The surface this nanobody covers on the Campylobacter acyl-CoA thioesterase runs from loops near the start of the chain, across a short helix, to a beta strand. It mixes exposed hydrophobic side chains with a few acidic ones.

The target sequence: MNEYDESLQDIGLIDSAEIFQGLLNIPATINSTLCGGIVDMKPNYAKTTLMTSNEMVFDDEKLVHGGFIFGAAEWAAHVAINTLHSVTIGAKVNLYAPAKVGDMVEFEAHAYYEESKKREVKVIGTIKEIKIFEGTYQIVVLEEHIFRLQQRKMTSDESQQ

The starting nanobody: QVQLVESGGGLVQAGGSLRLSCAASGSISSILVMGWYRQAPGKERELVAAIMIRSGLTYYADSVKGRFTISRDNAKNTVYLQMNSLKPEDTAVYYCAALKGGSRYAYWGQGTQVTVSS

The two are predicted to dock like this:
């Protein structure tokens, strides 16, 4: 136990990076203020919420930039898959209605093709039960981090030359 | 702020049973998961069991599967660990932990001693 962990233990806190591994297999480092917090999880399912804030504004009328809605929905999709090495490789999205700063967006994600390396996750986003977002994310589940795989592929290609 | 209070530890003979309780209080509405860690002297902490508060999905360490059962009573904001067929190797301080969805840091209880005599 390092000094930082002992300090958190003194005030009843511990770093979440490793505490529930096996049940929560998602990266611990996501910024939940920008991507949303997790309300519930189960196999192939996630429910998350995003409280929209001034950091997400598009203009002076407090329109939320759609990229933050897309990003929060993408996070919900990865939570539904619940693996460390999942990578988004494509998406199709529709933004049906705007969000204004202060709106709470609720996301529900359903993951498909569990036996496949390439998964599809459908995400619905709502404000007060009114659908504002719909997306289908294509996500690849990898055995190791994508940057590790890219390094091995480059080394292999070079040795064949 | 979340406060966790463990109870139910004690001394028990090998083969016996204990039930641990962890009561949560404070700002508890956003708790995603609660569970139990244990730490024996000179050993690293290990996750024993956990439960998703809303869905009821559970996790067990391989060393306790089939012997331990985690459960929840959401009306009382309490999580239980039923420990059966106890072994001397289960001797440890058992800590309750809780994580809010979106929080980087989990909350940690004071711990309760479980001692299994041979």
């Amino acid at each position: 136990m390092n000094e930082y962990d002992e300090s958190l233990q003194d005030i009843g806190l511990i770093d979440s990076a490793e505490i529930f591994q096996g049940l929560l297999n998602i990266p611990a480092t996501i910024n939940s203020t920008l991507c949303g917090g997790i309300v519930d999880m189960k196999p192939n399912y996630a429910k998350t919420t995003l409280m929209t804030s001034n950091e997400m504004v598009f203009d002076d009328e407090k329109l939320v930039h759609g990229g933050f809605i897309f990003g929060a929905a993408e996070w919900a999709a990865h939570v539904a898959i619940n693996t460390l090495h999942s990578v988004t490789i494509g998406a199709k999205v529709n933004l049906y209605a705007p969000a204004k700063v202060g709106d709470m967006v609720e996301f529900e994600a359903h993951a498909y093709y569990e036996e496949s390396k390439k998964r599809e996750v459908k995400v619905i986003g709502t404000i007060k039960e009114i659908k504002i977002f719909e997306g289908t994310y294509q996500i690849v589940v990898l055995e190791e981090h994508i940057f590790r795989l890219q390094q091995r592929k480059m080394t292999s290609d070079e040795s064949q030359q | 702020q979340v406060q966790l209070v463990e109870s139910g530890g004690g001394l028990v003979q090998a083969g016996g049973s204990l039930r641990l309780s962890c009561a949560a209080s404070g700002s508890i509405s956003s708790i995603l998961v609660m569970g139990w860690y244990r730490q024996a002297p000179g050993k690293e902490r290990e996750l024993v069991a956990a439960i998703m508060i809303r869905s009821g999905l559970t996790y067990y360490a391989d060393s306790v599967k089939g012997r331990f059962t985690i459960s929840r009573d959401n009306a009382k904001n309490t999580v239980y660990l039923q420990m059966n067929s106890l072994k001397p190797e289960d001797t440890a301080v058992y800590y309750c932990a809780a994580l809010k969805g979106g929080s980087r840091y989990a909350y940690w209880g004071q711990g309760t001693q479980v001692t299994v005599s041979s």

Every structure and binding outcome here comes from computation, and none from measurement. Residues are numbered sequentially along each chain, without an antibody numbering scheme. Mutations are always in the binder, and each candidate is built from and compared with the working design, the best so far.

Would a candidate with phenylalanine in place of Tyr59 and glycine in place of Arg104 bind better or worse than the starting design? Neither; the prediction is about the same, so the working design stays. In CDR2, Phe59 still lies against the target's Gly22 and Leu23. In CDR3, Gly104 gives up a salt bridge to the target's Asp15 and one of its backbone hydrogen bonds to Ser16. Neither the hydroxyl nor the salt bridge seems essential.

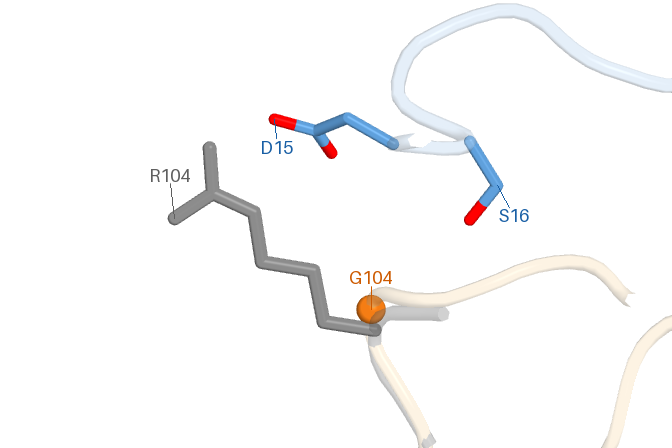
Glycine in place of Arg104 near the target's Asp15 and Ser16, with the old side chain gray, the new residue orange and target residues blue. Each close-up shows one of several predicted models, with close polar atoms joined by dashes; some don't hold up in repeat predictions, and the text doesn't count them.

Would phenylalanine in place of Leu99 be expected to raise or lower binding? Lower it, most likely, and by a lot. This CDR3 leucine touches the target's Ser16 and Phe20. The ring reaches Ile19 and Phe20 instead, while the binder's Arg104 loses a hydrogen bond to Ser16 and its Trp108 leaves Gly12. The extra bulk may displace neighboring parts of the binder.

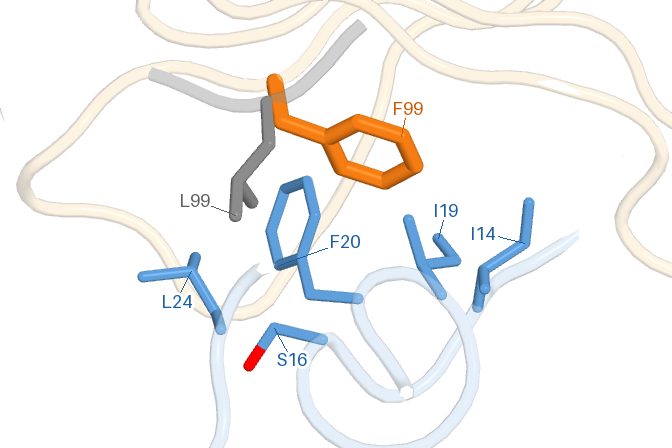
Phenylalanine in place of Leu99, with the target's Ile14, Ser16, Ile19, Phe20 and Leu24.

Hypothetically, would phenylalanine in place of Met52 make the binder worse or better? Worse, by prediction. Both side chains meet the target's Leu23, Leu24 and Met41, but the binder loses contacts elsewhere: Leu32 with Leu24, Ala50 with Phe20, and Ser55's backbone hydrogen bond to Asp40. A flexible methionine probably fits this CDR2 position more easily than a rigid ring.

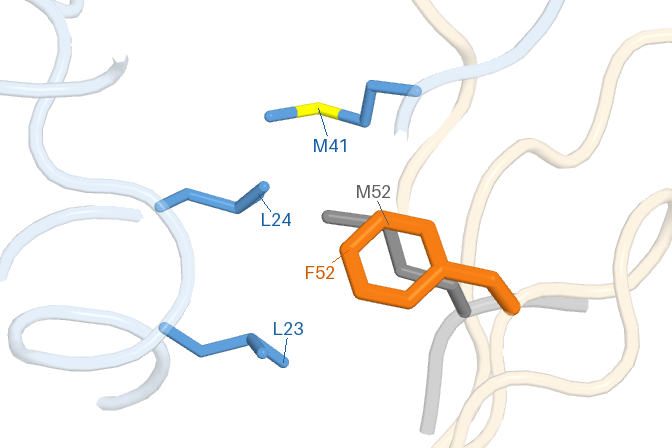
Phenylalanine in place of Met52, with the target's Leu23, Leu24 and Met41.

Would a candidate with tryptophan in place of Tyr107 bind better or worse? Neither; predicted binding barely differs, and the mutation is left behind. The CDR3 tyrosine rests on the target's Leu13, whereas tryptophan finds no lasting partner, so that contact appears to contribute little.

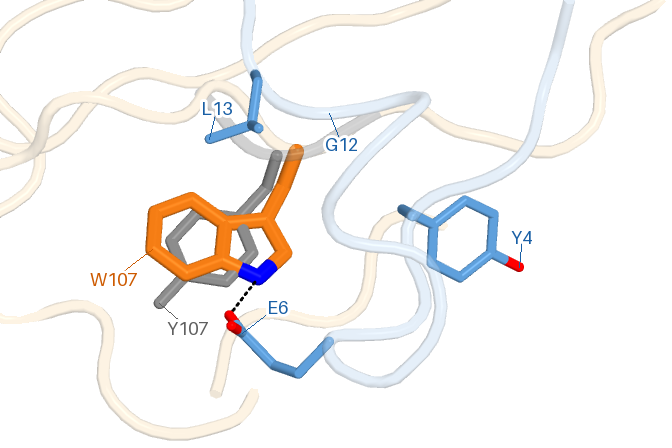
Tryptophan in place of Tyr107, with the target's Tyr4, Glu6, Gly12 and Leu13.

Would aspartate in place of Leu32, together with isoleucine in place of Leu57, be expected to raise or lower binding? Lower it sharply, most likely, and the candidate cannot be placed reliably on the target. Leu32 in CDR1 had touched the target's Leu24, Ile38 and Asp40, and Leu57 in CDR2 its Leu23 and Pro43. A negative charge among hydrophobic residues and beside another aspartate is a plausible cause, though the isoleucine may share the blame.

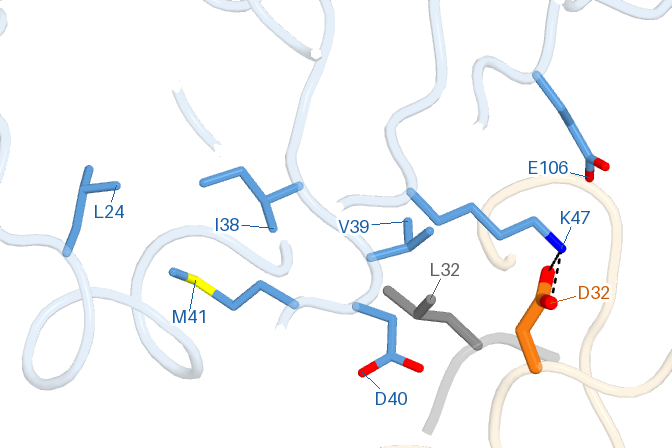
Aspartate in place of Leu32, with target residues including Leu24, Ile38 and Asp40.

Hypothetically, would glutamine in place of Arg104 make the binder worse or better? Neither, in the prediction, so arginine stays. Glutamine keeps the backbone hydrogen bonds to the target's Ser16 and drops the salt bridge to Asp15. As with glycine, the charge seems dispensable, perhaps because pairing it means giving up favorable contact with water.

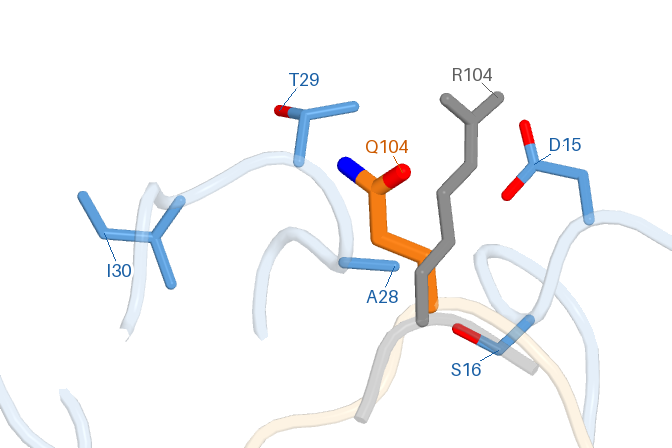
Glutamine in place of Arg104, with target residues including Asp15 and Ser16.

Would a candidate with lysine in place of Gly35 and glycine in place of Tyr59 bind better or worse? Far worse, as modelled, and in a different orientation. Gly35 in CDR1 only grazes the target's Phe20, while Lys35 meets Ile14. Gly59 loses the tyrosine's hold on the target's Gly22 and Leu23, merely brushing Ile19 and Phe20. Crowding a hydrophobic patch with a long, charged chain or removing the ring could each be responsible.

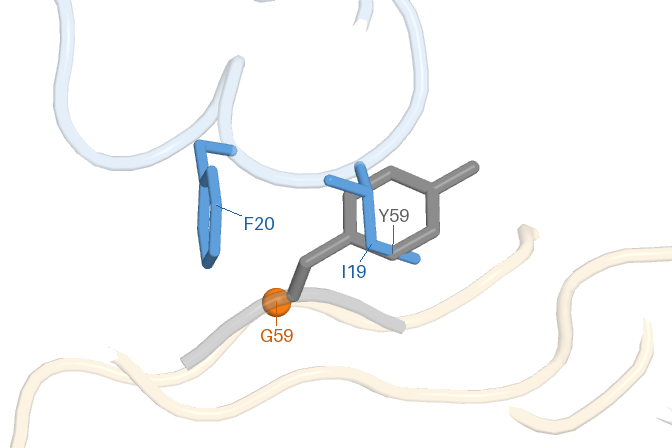
Glycine in place of Tyr59, with the two binders superimposed and the target's Ile19 and Phe20 drawn.

Would phenylalanine in place of Gly102 and proline in place of Ala106 be expected to raise or lower binding? Raise it, most likely, and this becomes the working design. Phe102 keeps a backbone hydrogen bond to the target's Ser32 and adds contact with Gly37. Pro106, lacking an amide hydrogen, trades a backbone hydrogen bond to the target's Ile14 for contact with Ile19. The binder's Leu99, Arg104 and Trp108 each lose an interaction. New nonpolar contact and a stiffer CDR3 may outweigh those losses, but neither mutation can be credited alone.

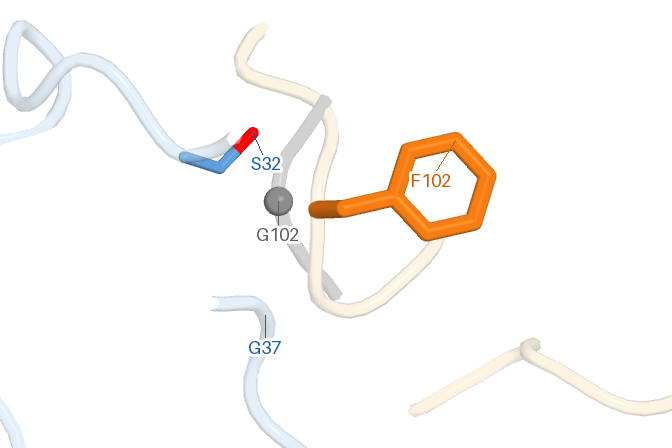
Phenylalanine in place of Gly102, with the target's Ser32 and Gly37.

Hypothetically, would tyrosine in place of Leu32, leucine in place of Tyr59 and leucine in place of Phe102 make the binder worse or better? Worse, the prediction says. Tyr32 keeps the target's Leu24 and Ile38 but exchanges Asp40 for Val39. Leu59 retains the tyrosine's partners, and Leu102 leaves the target's Gly37 to lean on Ser32. These modest shifts do not single out a cause.

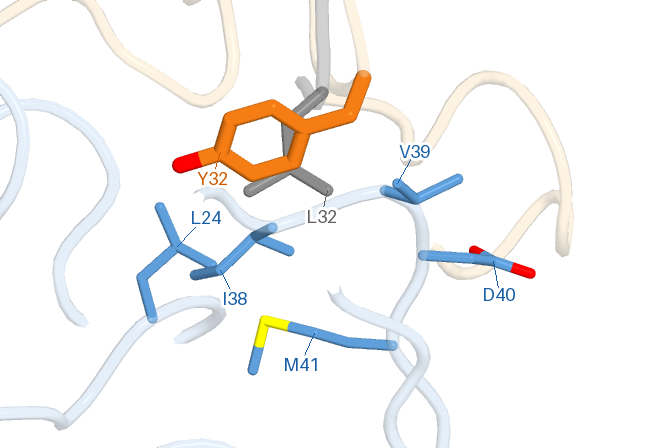
Tyrosine in place of Leu32, with the target's Leu24 and Ile38 through Met41.

Would a candidate with glutamate in place of Arg54 bind better or worse? Worse, as computed. The CDR2 arginine lies along the target's Val39 and Asp40. Glutamate touches only Asp40, setting like charges side by side. That repulsion may explain the decline, despite a new contact between the binder's Leu57 and the target's Lys42.

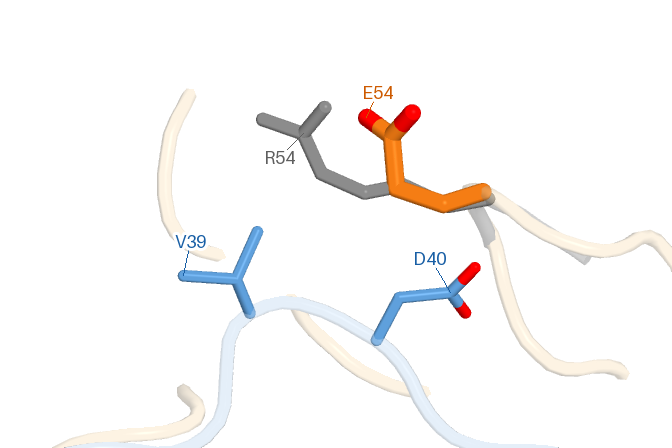
Glutamate in place of Arg54, with the target's Val39 and Asp40.

Would asparagine in place of Ala50 and glutamine in place of Tyr59 be expected to raise or lower binding? Lower it, most likely. Both CDR2 positions keep their partners, and Gln59 adds a hydrogen bond to the target's Gln21 backbone. However, the binder's framework residues Tyr37 and Leu47 lose the target's Phe20, and Tyr37's hydrogen bond moves to the Ile19 backbone. Polar side chains may disturb this hydrophobic cluster more than small gains in CDR3 can repay.

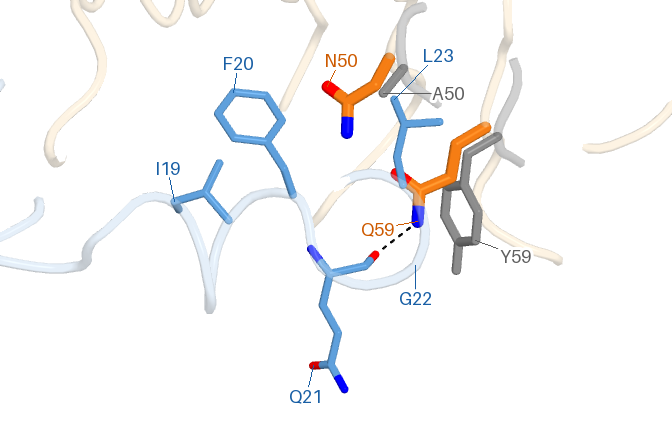
Asparagine in place of Ala50 and glutamine in place of Tyr59, with the target's Ile19 through Leu23.

Hypothetically, would tyrosine in place of Gly35 and methionine in place of Arg54 make the binder worse or better? Much worse, by prediction, with no trustworthy binding arrangement. Gly35 had lain just within reach of the target's Phe20, and Arg54 against Val39 and Asp40. Position 35 may lack room for a large side chain, as the lysine candidate also suggests, but neither candidate isolates it.

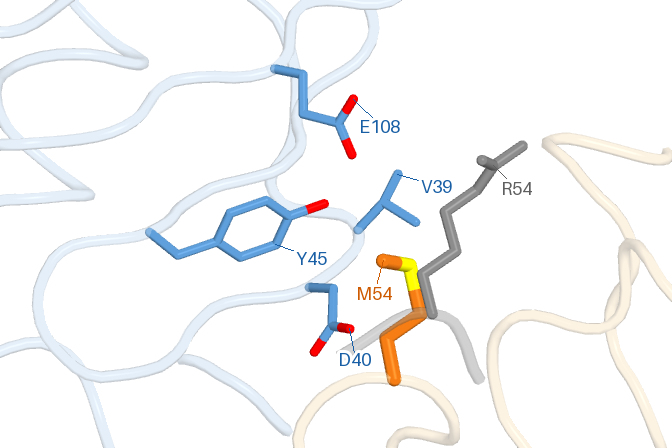
Methionine in place of Arg54, with the target's Val39, Asp40, Tyr45 and Glu108.

Would a candidate with tyrosine in place of Arg54 bind better or worse? Far worse, as modelled, and where it would sit is uncertain. A broad ring may fit poorly where arginine follows the target's Val39 and Asp40, but there are no dependable new contacts to confirm this.

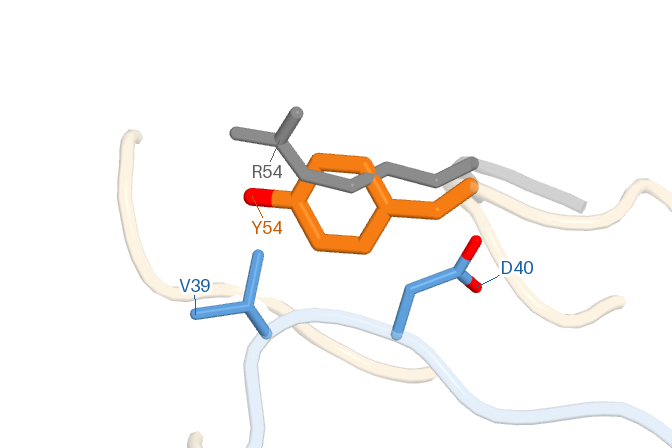
Tyrosine in place of Arg54, overlaid on the working design beside the target's Val39 and Asp40.

Would alanine in place of Val33, isoleucine in place of Arg54 and valine in place of Tyr105 be expected to raise or lower binding? Raise it, most likely, and all three carry forward. Ala33 in CDR1 still touches the target's Phe20, Ile54 keeps Asp40, and position 105 in CDR3 switches from Leu8 to Tyr4. The binder's Arg104 gains contact with the target's Ser16 and hydrogen bonds to the backbone of Ile26 and Pro27. Smaller side chains may let the loops settle differently. No single mutation earns the credit, but position 54 evidently can do without a positive charge.

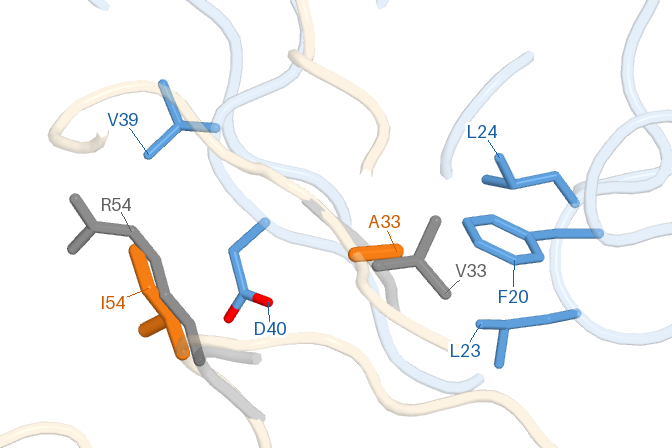
Isoleucine in place of Arg54 and alanine in place of Val33, with the target's Phe20, Leu23, Leu24, Val39 and Asp40.

Hypothetically, would tryptophan in place of Leu57 make the binder worse or better? Better, in the prediction, and it is kept. Leucine touches the target's Leu23 and Pro43, while tryptophan also spans Met41 and Lys42. The target's Leu24 loses the binder's Leu32 and Met52 but gains Arg104. The broad indole probably helps by covering more nonpolar surface, including the lysine's carbon chain.

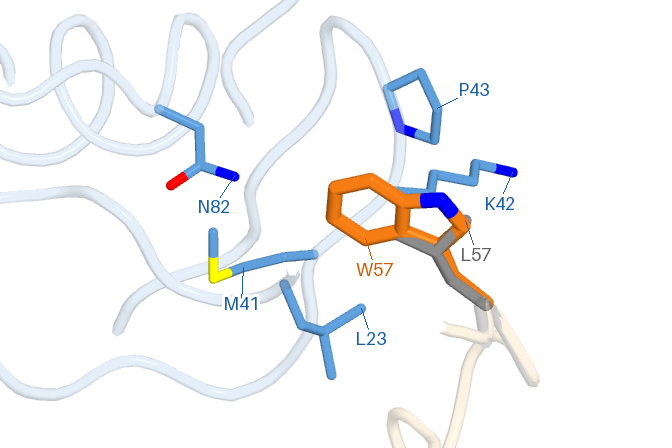
Tryptophan in place of Leu57, with the target's Leu23, Met41, Lys42, Pro43 and Asn82.

This candidate is the best overall, with a confidently modelled interface and predicted binding far better than at the start. It carries Ala33, Ile54, Trp57, Phe102, Val105 and Pro106.

The final sequence: QVQLVESGGGLVQAGGSLRLSCAASGSISSILAMGWYRQAPGKERELVAAIMIISGWTYYADSVKGRFTISRDNAKNTVYLQMNSLKPEDTAVYYCAALKGFSRVPYWGQGTQVTVSS

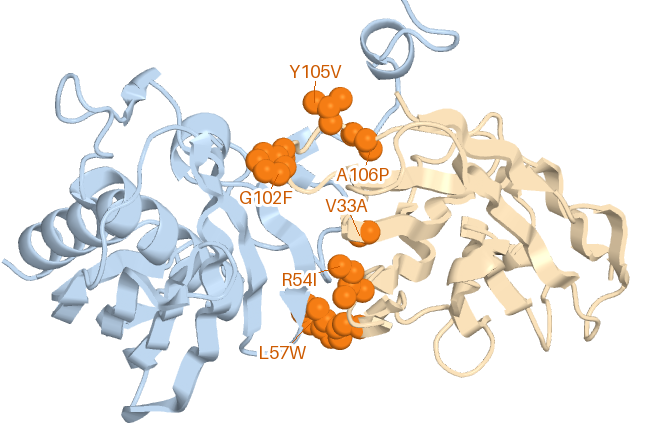
The final complex, with the target pale blue, the binder pale orange and side chains that differ from the start as orange spheres.

The predictions favor a closely fitted, largely hydrophobic binder. The target's Ile19 and Phe20 form the center, enclosed by the binder's Tyr37, Leu47, Leu99, Pro106 and Trp108, with small residues at 33, 35 and 50. The target's Leu23 and its stretch from Ile38 to Pro43 suit leucine at binder position 32, flexible methionine at 52, tryptophan at 57 and an aromatic ring at 59, with Ser55 hydrogen bonding to Asp40 and Met41. Isoleucine at 54 and phenylalanine at 102 are favored in the combinations tried. Arg104 ends up hydrogen bonding to the target's backbone, while its original salt bridge appears optional.

The predictions argue against phenylalanine at binder positions 52 and 99, and glutamate or tyrosine at 54. Less certainly, since these came with other mutations, they discourage aspartate at 32, bulk at 35 and polar replacements at 50 and 59.